# Exploring side-chain swaps in a nanobody against bacterial thioredoxin 1

The target is bacterial thioredoxin 1: MAFEPDQTPPTRDELDKTTGTVVVQFGTGWCGYCNRFAPIFERLVKQYPDVQPIWVEDGPGRVLGRTFKVKLWPTLVFLKDGKVVTQLVRPTEAEAAAAFAEITS

The starting binder is a nanobody: QVQLQESGGGLVQAGGSLRLSCAASGRTDSIVAMGWFRQAPGKEREFVAAIPLSGGITYDADSVKGRFAISRDNAKNTVYLQMNSLKPEDTAVYYCAAYEEGVSLDDPDDILYWGQGTQVTVSS

Here is the predicted structure of the unmutated complex.
Amino acid sequence: MAFEPDQTPPTRDELDKTTGTVVVQFGTGWCGYCNRFAPIFERLVKQYPDVQPIWVEDGPGRVLGRTFKVKLWPTLVFLKDGKVVTQLVRPTEAEAAAAFAEITS
Amino acid sequence: QVQLQESGGGLVQAGGSLRLSCAASGRTDSIVAMGWFRQAPGKEREFVAAIPLSGGITYDADSVKGRFAISRDNAKNTVYLQMNSLKPEDTAVYYCAAYEEGVSLDDPDDILYWGQGTQVTVSS
């Protein structure tokens, strides 16, 4: 439930082959925007148990974010059956909630 | 406005060491991380290392991992790059960089503040 610098993230190919609904959050524990967003994301994850959350530490040498062109933290990528449905950069609670609702409808 | 001043470059034999310094001045209260890029002749500017000013983990490019270490001085707005086990392919101009927000850190197009660069030449 947090960014873990030592955790190996999935590859882009692995994400493209997933089934079901997934949300990937890119960021890092020292990012102020990420820290302010964390309680919002935790509430939404609990509210939508069918969406699999993945926290991915981003930064130099970390390639997954490049494949989604991540530049700002936090960035959320919503996938359904391996296809990107929406990508949100520094979303508000309302924007994030709408995306969780959309991908589960 | 932020100014970055590098120092510590020079000529060194392969296997040797150098320590680069970068001092930040001006309106530094908005800076959240500092780092180093390098550019060899005819090549693109590439990421070397970065450190968040809040502390915590550091970031290294794979090409320098285990050989270079970035650090900072809490009492000064200064970061250091300790370069050990230098190789001829480390020859480049090294640029200090400063970051204002949580960005991915390794895209030179996202950098707002650059130093003027310091030459590092590693002879075989």

The target site is made mostly of loops. It includes the stretch from Trp30 to Tyr33, Pro60, the helical Arg66, the run from Val70 to Trp73, and Arg90. Numbering is sequential along each chain and follows no antibody scheme.

Every structure and change in binding described here is computed, not measured. Each round makes swaps in the best design so far, called the parent.

## Round 1: A33V + G55V

The binder's Ala33 in CDR1 and Gly55 in CDR2 both become valine. The starting design cannot be placed reliably on the target, so neither has known contacts.

Carrying A33V + G55V, the nanobody is predicted to bind more strongly, and it becomes the parent. Both valines rest against target Trp30. Added nonpolar surface plausibly suits that large ring, though the credit cannot be divided.

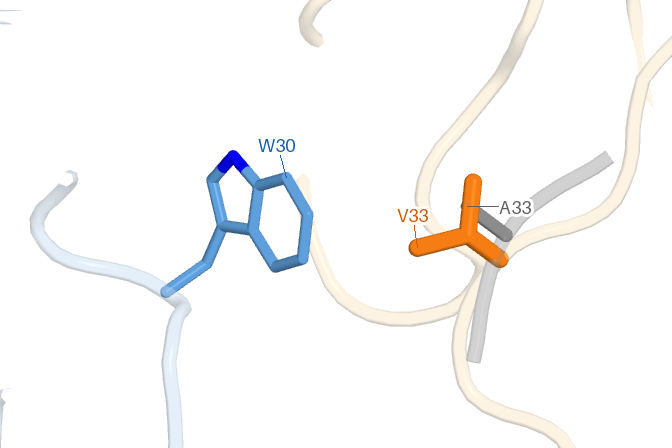
A33V beside target Trp30, with the old side chain gray, the new one orange and the target blue. Each close-up shows one of several predicted models, with close polar atoms joined by dashes; only those that persist from model to model count as bonds in the text.

## Round 2: V33Y + E101I

Binder Val33 touches target Trp30. In CDR3, Glu101 hydrogen-bonds to the target's Gly32 backbone, leans on its Tyr33, and uses its own backbone to bond with target Arg90.

Our model suggests that the pair severely hinders recognition, so the parent stays. No dependable pose emerges. Crowding by tyrosine or loss of the glutamate's hydrogen bond could be responsible.

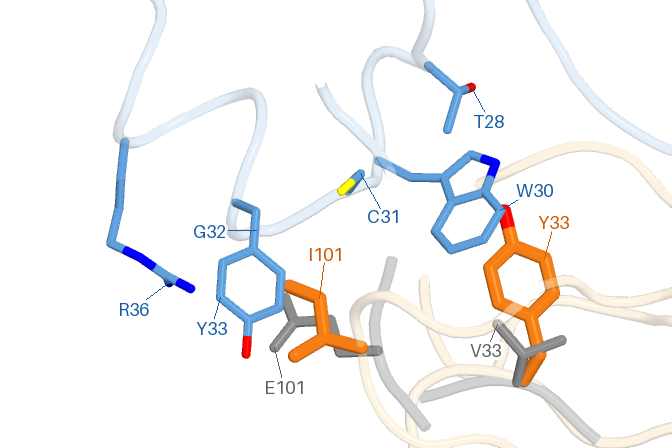
V33Y + E101I laid onto the parent's pose, near target Trp30, Gly32 and Tyr33.

## Round 3: E101D

Binder Glu101, which contacts target Gly32, Tyr33 and Arg90, is shortened by one carbon and keeps its charge.

E101D makes predicted binding far better and is carried forward. Aspartate keeps the same contacts, while binder Tyr59 stops packing against target Trp30. The contacts do not explain the gain, but a shorter acid may hold its position more easily.

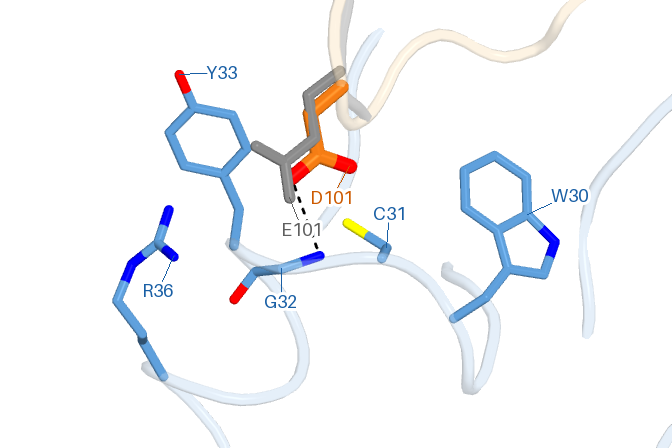
E101D among target Cys31, Gly32 and Tyr33.

## Round 4: V103A

Val103, in the binder's CDR3, sits against target Leu72. Alanine removes two methyl groups.

In the V103A variant, modelled recognition is much poorer, and valine stays. Alanine only grazes target Lys71, Leu72 and Trp73, so it seems too short to maintain the hydrophobic contact.

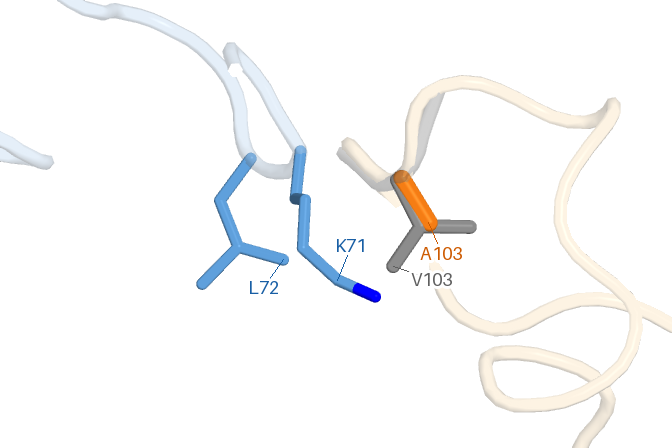
V103A next to target Lys71 and Leu72.

## Round 5: V103M + D106W

Binder Val103 meets target Leu72, while its CDR3 neighbor Asp106 touches target Pro60 and forms a salt bridge with target Arg66.

In the prediction, the pair seems to hurt binding badly, and it is dropped. Methionine makes little contact, and tryptophan lies against Pro60 and Arg66 without the salt bridge. Either loss could outweigh the new packing of binder Tyr59 and Leu105 against target Trp30 and Trp73, respectively.

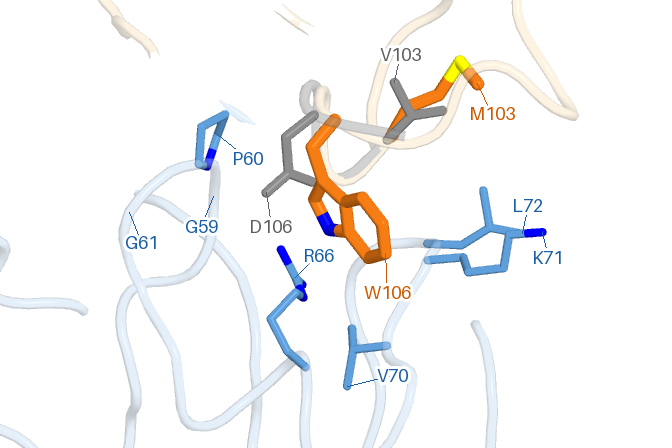
V103M + D106W with target Pro60, Arg66 and Leu72.

## Round 6: S104E

The binder's Ser104, in CDR3, hydrogen-bonds to the backbone of target Lys71 through both its backbone and its hydroxyl. It also nestles against target Lys71 and Trp73.

The computed effect of S104E on binding is neutral, so serine remains. Glutamate keeps the packing and backbone pairing and gains a salt bridge to target Arg66. Losing the hydroxyl's bond may cancel that gain.

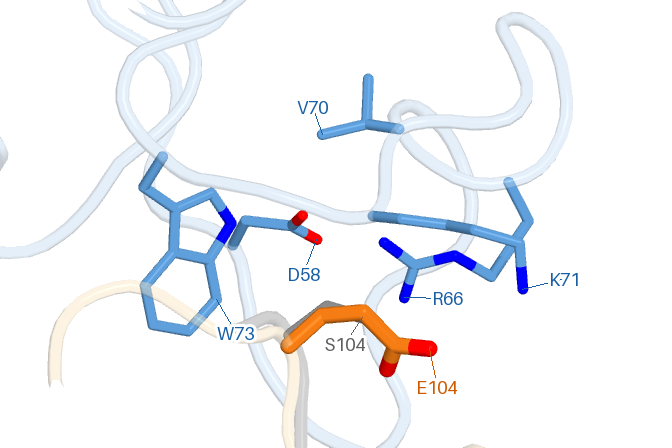
S104E near target Arg66, Lys71 and Trp73.

## Round 7: V103Y

An aromatic ring replaces binder Val103, the partner of target Leu72.

With V103Y, the nanobody is expected to be a far weaker binder than the parent, which stands. Tyrosine still touches Leu72, so the contacts offer no explanation. Taken with alanine and methionine, it suggests a preference for valine's compact, branched shape.

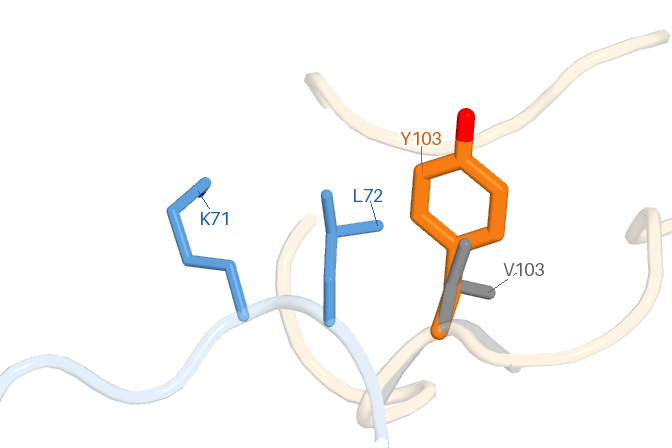
V103Y beside target Lys71 and Leu72.

## Round 8: D110N + I111V

Further along CDR3, binder Asp110 only brushes target Lys71, and binder Ile111 has no lasting target contact.

Our model suggests that the pair enhances recognition, and both swaps join the parent. Asn110 hydrogen-bonds to the Lys71 backbone, while Val111 makes no steady contact. Binder Ser104 gains a hydrogen bond to target Arg66 and loses its packing with target Trp73. Unlike aspartate, asparagine can donate a hydrogen bond, which may help, although neither swap is tested alone.

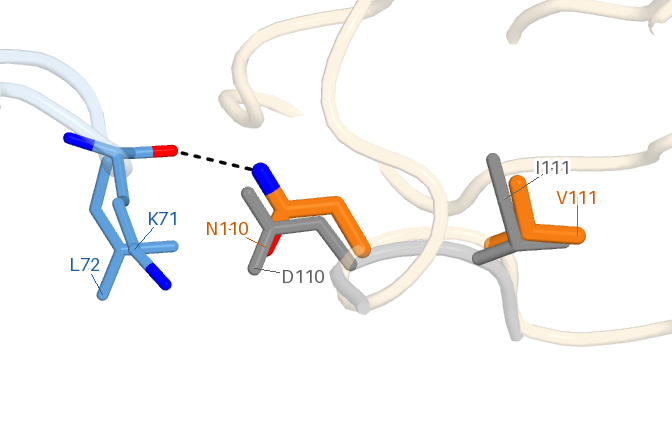
D110N + I111V with target Lys71 and Leu72.

## Round 9: Y59S + V103A

In this parent, CDR2's Tyr59 hydrogen-bonds to target Trp30 and rests on target Pro60. Binder Val103 contacts target Leu72.

Together the swaps make modelled binding far worse, and neither is kept. Serine retains Pro60 but loses the hydrogen bond, and alanine scarcely reaches the target. Binder Ile57 also leaves Trp30, while binder Asp101 picks up target Cys31. V103A was damaging alone, so the cost of Y59S is unclear.

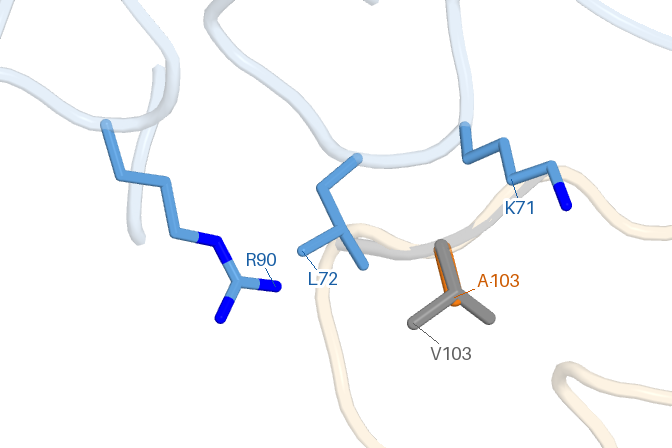
V103A near target Lys71, Leu72 and Arg90.

## Round 10: G102D + N110D

The backbone of binder Gly102, in CDR3, hydrogen-bonds to the target's Trp73 backbone and Arg90. Binder Asn110 bonds to the backbone of target Lys71.

In this variant, predicted recognition is much poorer, leaving the parent unchanged. Asp102 keeps glycine's bonds and adds contacts with target Cys31, Gly32 and Tyr33. However, binder Asp101 exchanges its earlier contacts for a salt bridge to Arg90, and Asp110 trades the backbone bond for a Lys71 salt bridge. The adjacent acids may be competing for one spot.

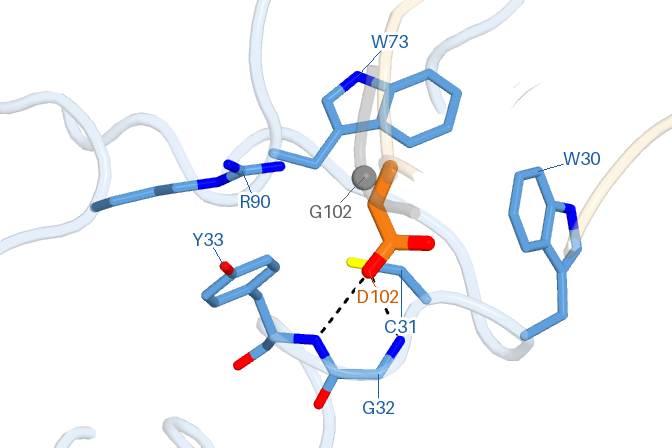
G102D among target Gly32, Tyr33, Trp73 and Arg90.

## Round 11: D101E + N110D

Both positions return to their starting residues. Binder Asp101 contacts target Gly32, Tyr33 and Arg90, and binder Asn110 bonds to target Lys71.

The effect on computed binding is a reduction, so the parent stays. Glutamate adds a bond to the Tyr33 backbone, and Asp110 forms a salt bridge with Lys71 in place of the backbone bond. Contacts shift elsewhere too, with binder Leu105 leaving target Trp30. The result agrees with rounds 3 and 8, and suggests that fit matters more than extra polar contacts.

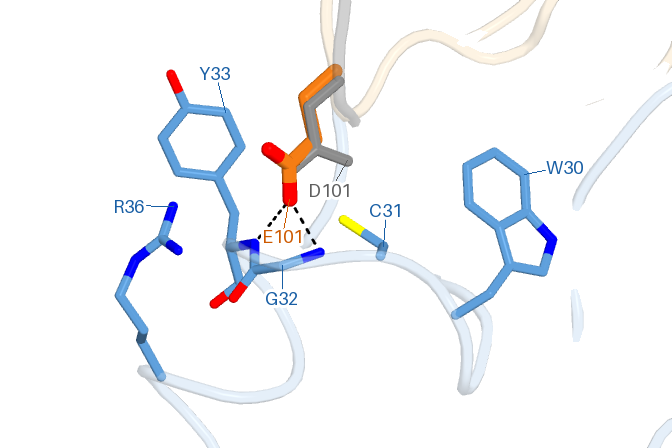
D101E beside target Gly32 and Tyr33.

## Round 12: V33I + P52W

The binder's Val33 in CDR1 and Pro52 in CDR2 both lie against target Trp30, and both grow larger.

The pair seems to hurt predicted binding greatly and is discarded. The new tryptophan touches Trp30, but isoleucine holds no steady contact. Binder Tyr59 and Leu105 also lose their links to Trp30, so the extra bulk probably disrupts the cluster around that ring.

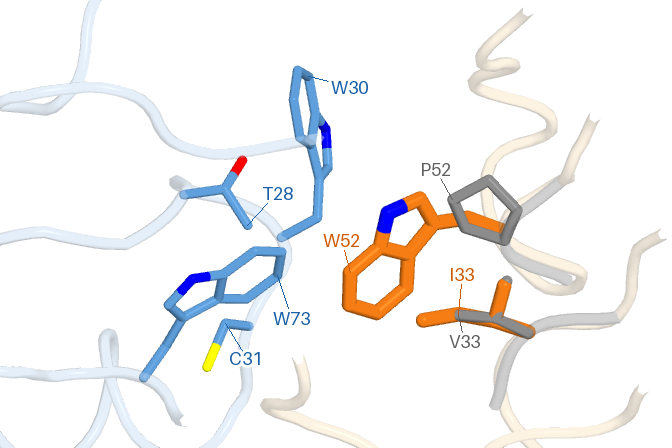
V33I + P52W around target Trp30, Cys31 and Trp73.

## Round 13: D101M + S104Y

Binder Asp101 engages target Gly32, Tyr33 and Arg90. Binder Ser104 hydrogen-bonds to target Arg66 and pairs backbones with target Lys71.

Carrying both swaps, the nanobody is predicted to be a far weaker binder, and the parent remains. Its placement becomes uncertain. Each swap replaces a small hydrogen-bonding side chain with a bulkier one, so either could be at fault.

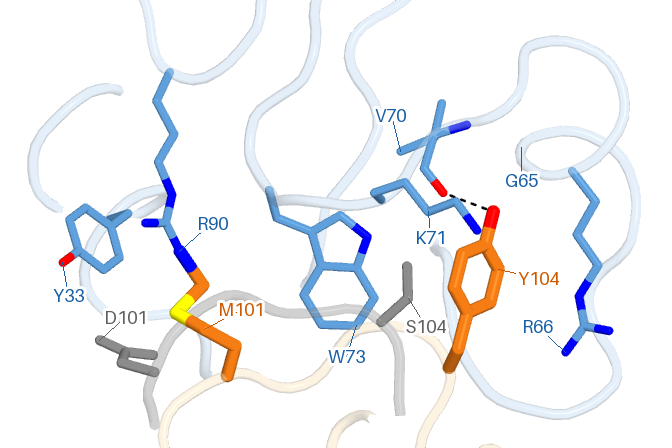
D101M + S104Y with target Tyr33, Arg66, Lys71 and Arg90.

## Round 14: G102L

Binder Gly102, whose backbone bonds to target Trp73 and Arg90, gains a hydrophobic side chain.

Our model suggests that G102L sharply hinders recognition, so glycine stays. No reliable complex forms. Together with the aspartate variant, this hints that the close backbone approach leaves little room for a side chain without displacing its neighbors.

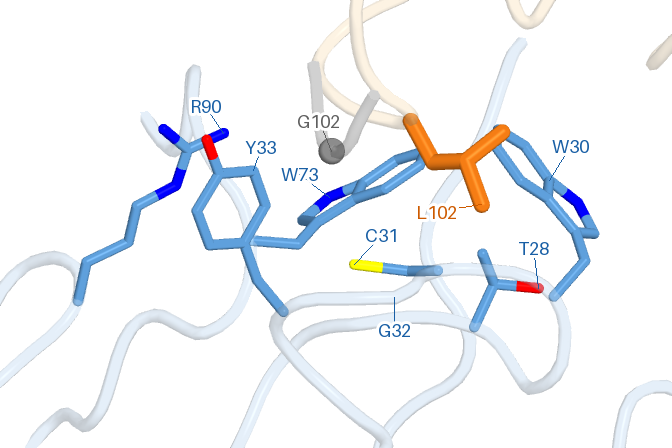
G102L laid onto the parent's pose, near target Tyr33, Trp73 and Arg90.

## Round 15: G102L + V103K

This round changes both binder Gly102, the partner of target Trp73 and Arg90, and binder Val103, the partner of target Leu72.

The swaps make expected binding far worse and are dropped. Again the binder cannot be placed with confidence. G102L alone does that, so little can be learned about lysine except that it provides no rescue.

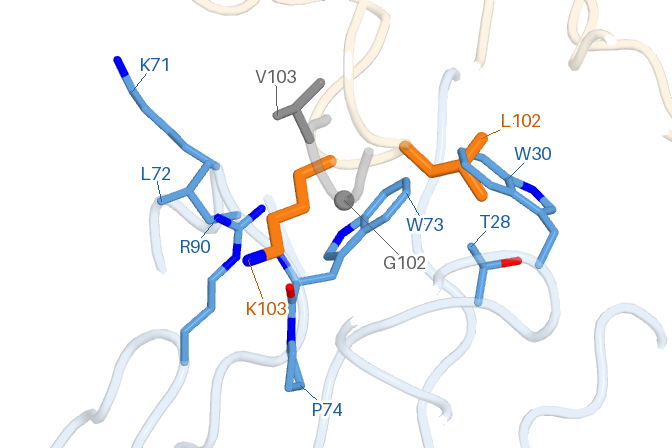
G102L + V103K laid onto the parent's pose, near target Leu72, Trp73 and Arg90.

## Round 16: D29S + S104T

Binder Asp29, in CDR1, has no persistent target contact. Binder Ser104 bonds to target Arg66 and Lys71.

In this variant, modelled recognition is better, and it becomes the parent. Ser29 makes no steady contact either. Thr104 gives up Arg66, keeps the backbone pairing, bonds its hydroxyl to the Lys71 backbone, and fits against target Val70, Lys71 and Trp73. An added methyl with the hydroxyl preserved is a plausible reason, though D29S may contribute.

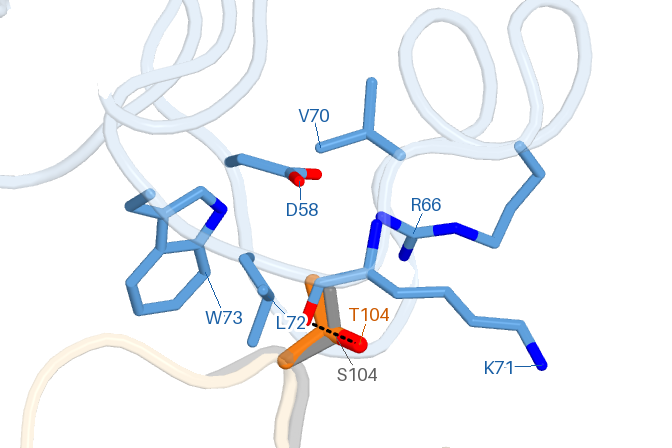
S104T among target Val70, Lys71 and Trp73.

## Round 17: V32L

The binder's Val32, in CDR1, makes only glancing contact with target Trp30.

V32L seems neutral for predicted binding and is not adopted. Leucine finds no steady partner, and binder Leu105 slips off Trp30. The position probably lies at the edge of the interface.

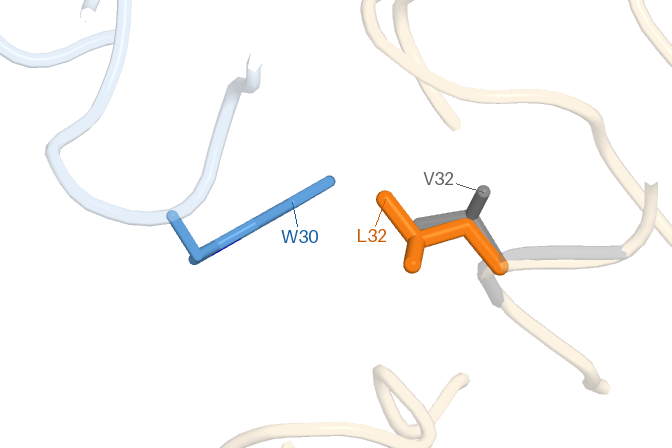
V32L with target Trp30.

## Round 18: P52F

Binder Pro52, which sits against target Trp30, becomes phenylalanine.

Judged against the parent, the effect on computed binding is a large reduction, so proline stays. Phenylalanine makes no lasting contact, and binder Val33, Tyr59 and Leu105 all lose their hold on Trp30. As with tryptophan here, the bulky ring or the loss of proline's rigidity may distort the cluster.

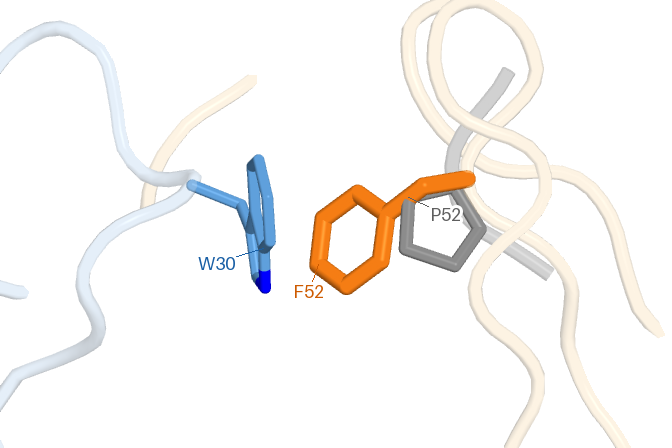
P52F with target Trp30.

## The resulting design

The best design comes from round 16: QVQLQESGGGLVQAGGSLRLSCAASGRTSSIVVMGWFRQAPGKEREFVAAIPLSVGITYDADSVKGRFAISRDNAKNTVYLQMNSLKPEDTAVYYCAAYEDGVTLDDPDNVLYWGQGTQVTVSS

It carries D29S + A33V + G55V + E101D + S104T + D110N + I111V. It is predicted to bind far better than the start, with a confidently modelled interface.

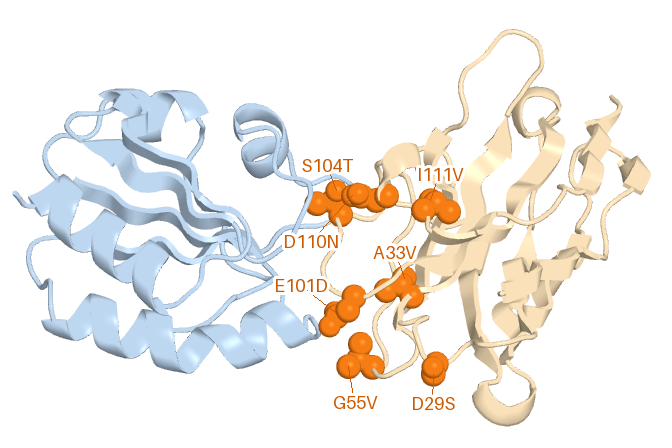
The final complex, with the target pale blue, the binder pale orange and side chains that differ from the start as orange spheres.

## What this target wants from a binder

The predictions favor a snug nonpolar cradle for target Trp30, built from binder Val33, Pro52, Val55, Ile57 and Leu105, with a hydrogen bond from binder Tyr59. Target Pro60 is covered by the binder's Phe47, Tyr59, Leu105 and Asp106.

They also favor a CDR3 that follows the target's backbone closely. That means a short acid at binder position 101, glycine at 102, valine at 103 and a small hydroxyl-bearing residue at 104, threonine in the best design. Binder Asn110 adds a bond to the backbone of target Lys71, while binder Asp106 and Asp107 form salt bridges with target Arg66 and Lys71, respectively.

The predictions argue against large aromatics at binder position 52, side chains at 102, and shrinking or enlarging the valine at 103. They also discourage giving up a hydrogen bond to the target's backbone for a new salt bridge, since no variant making that trade improves on its parent.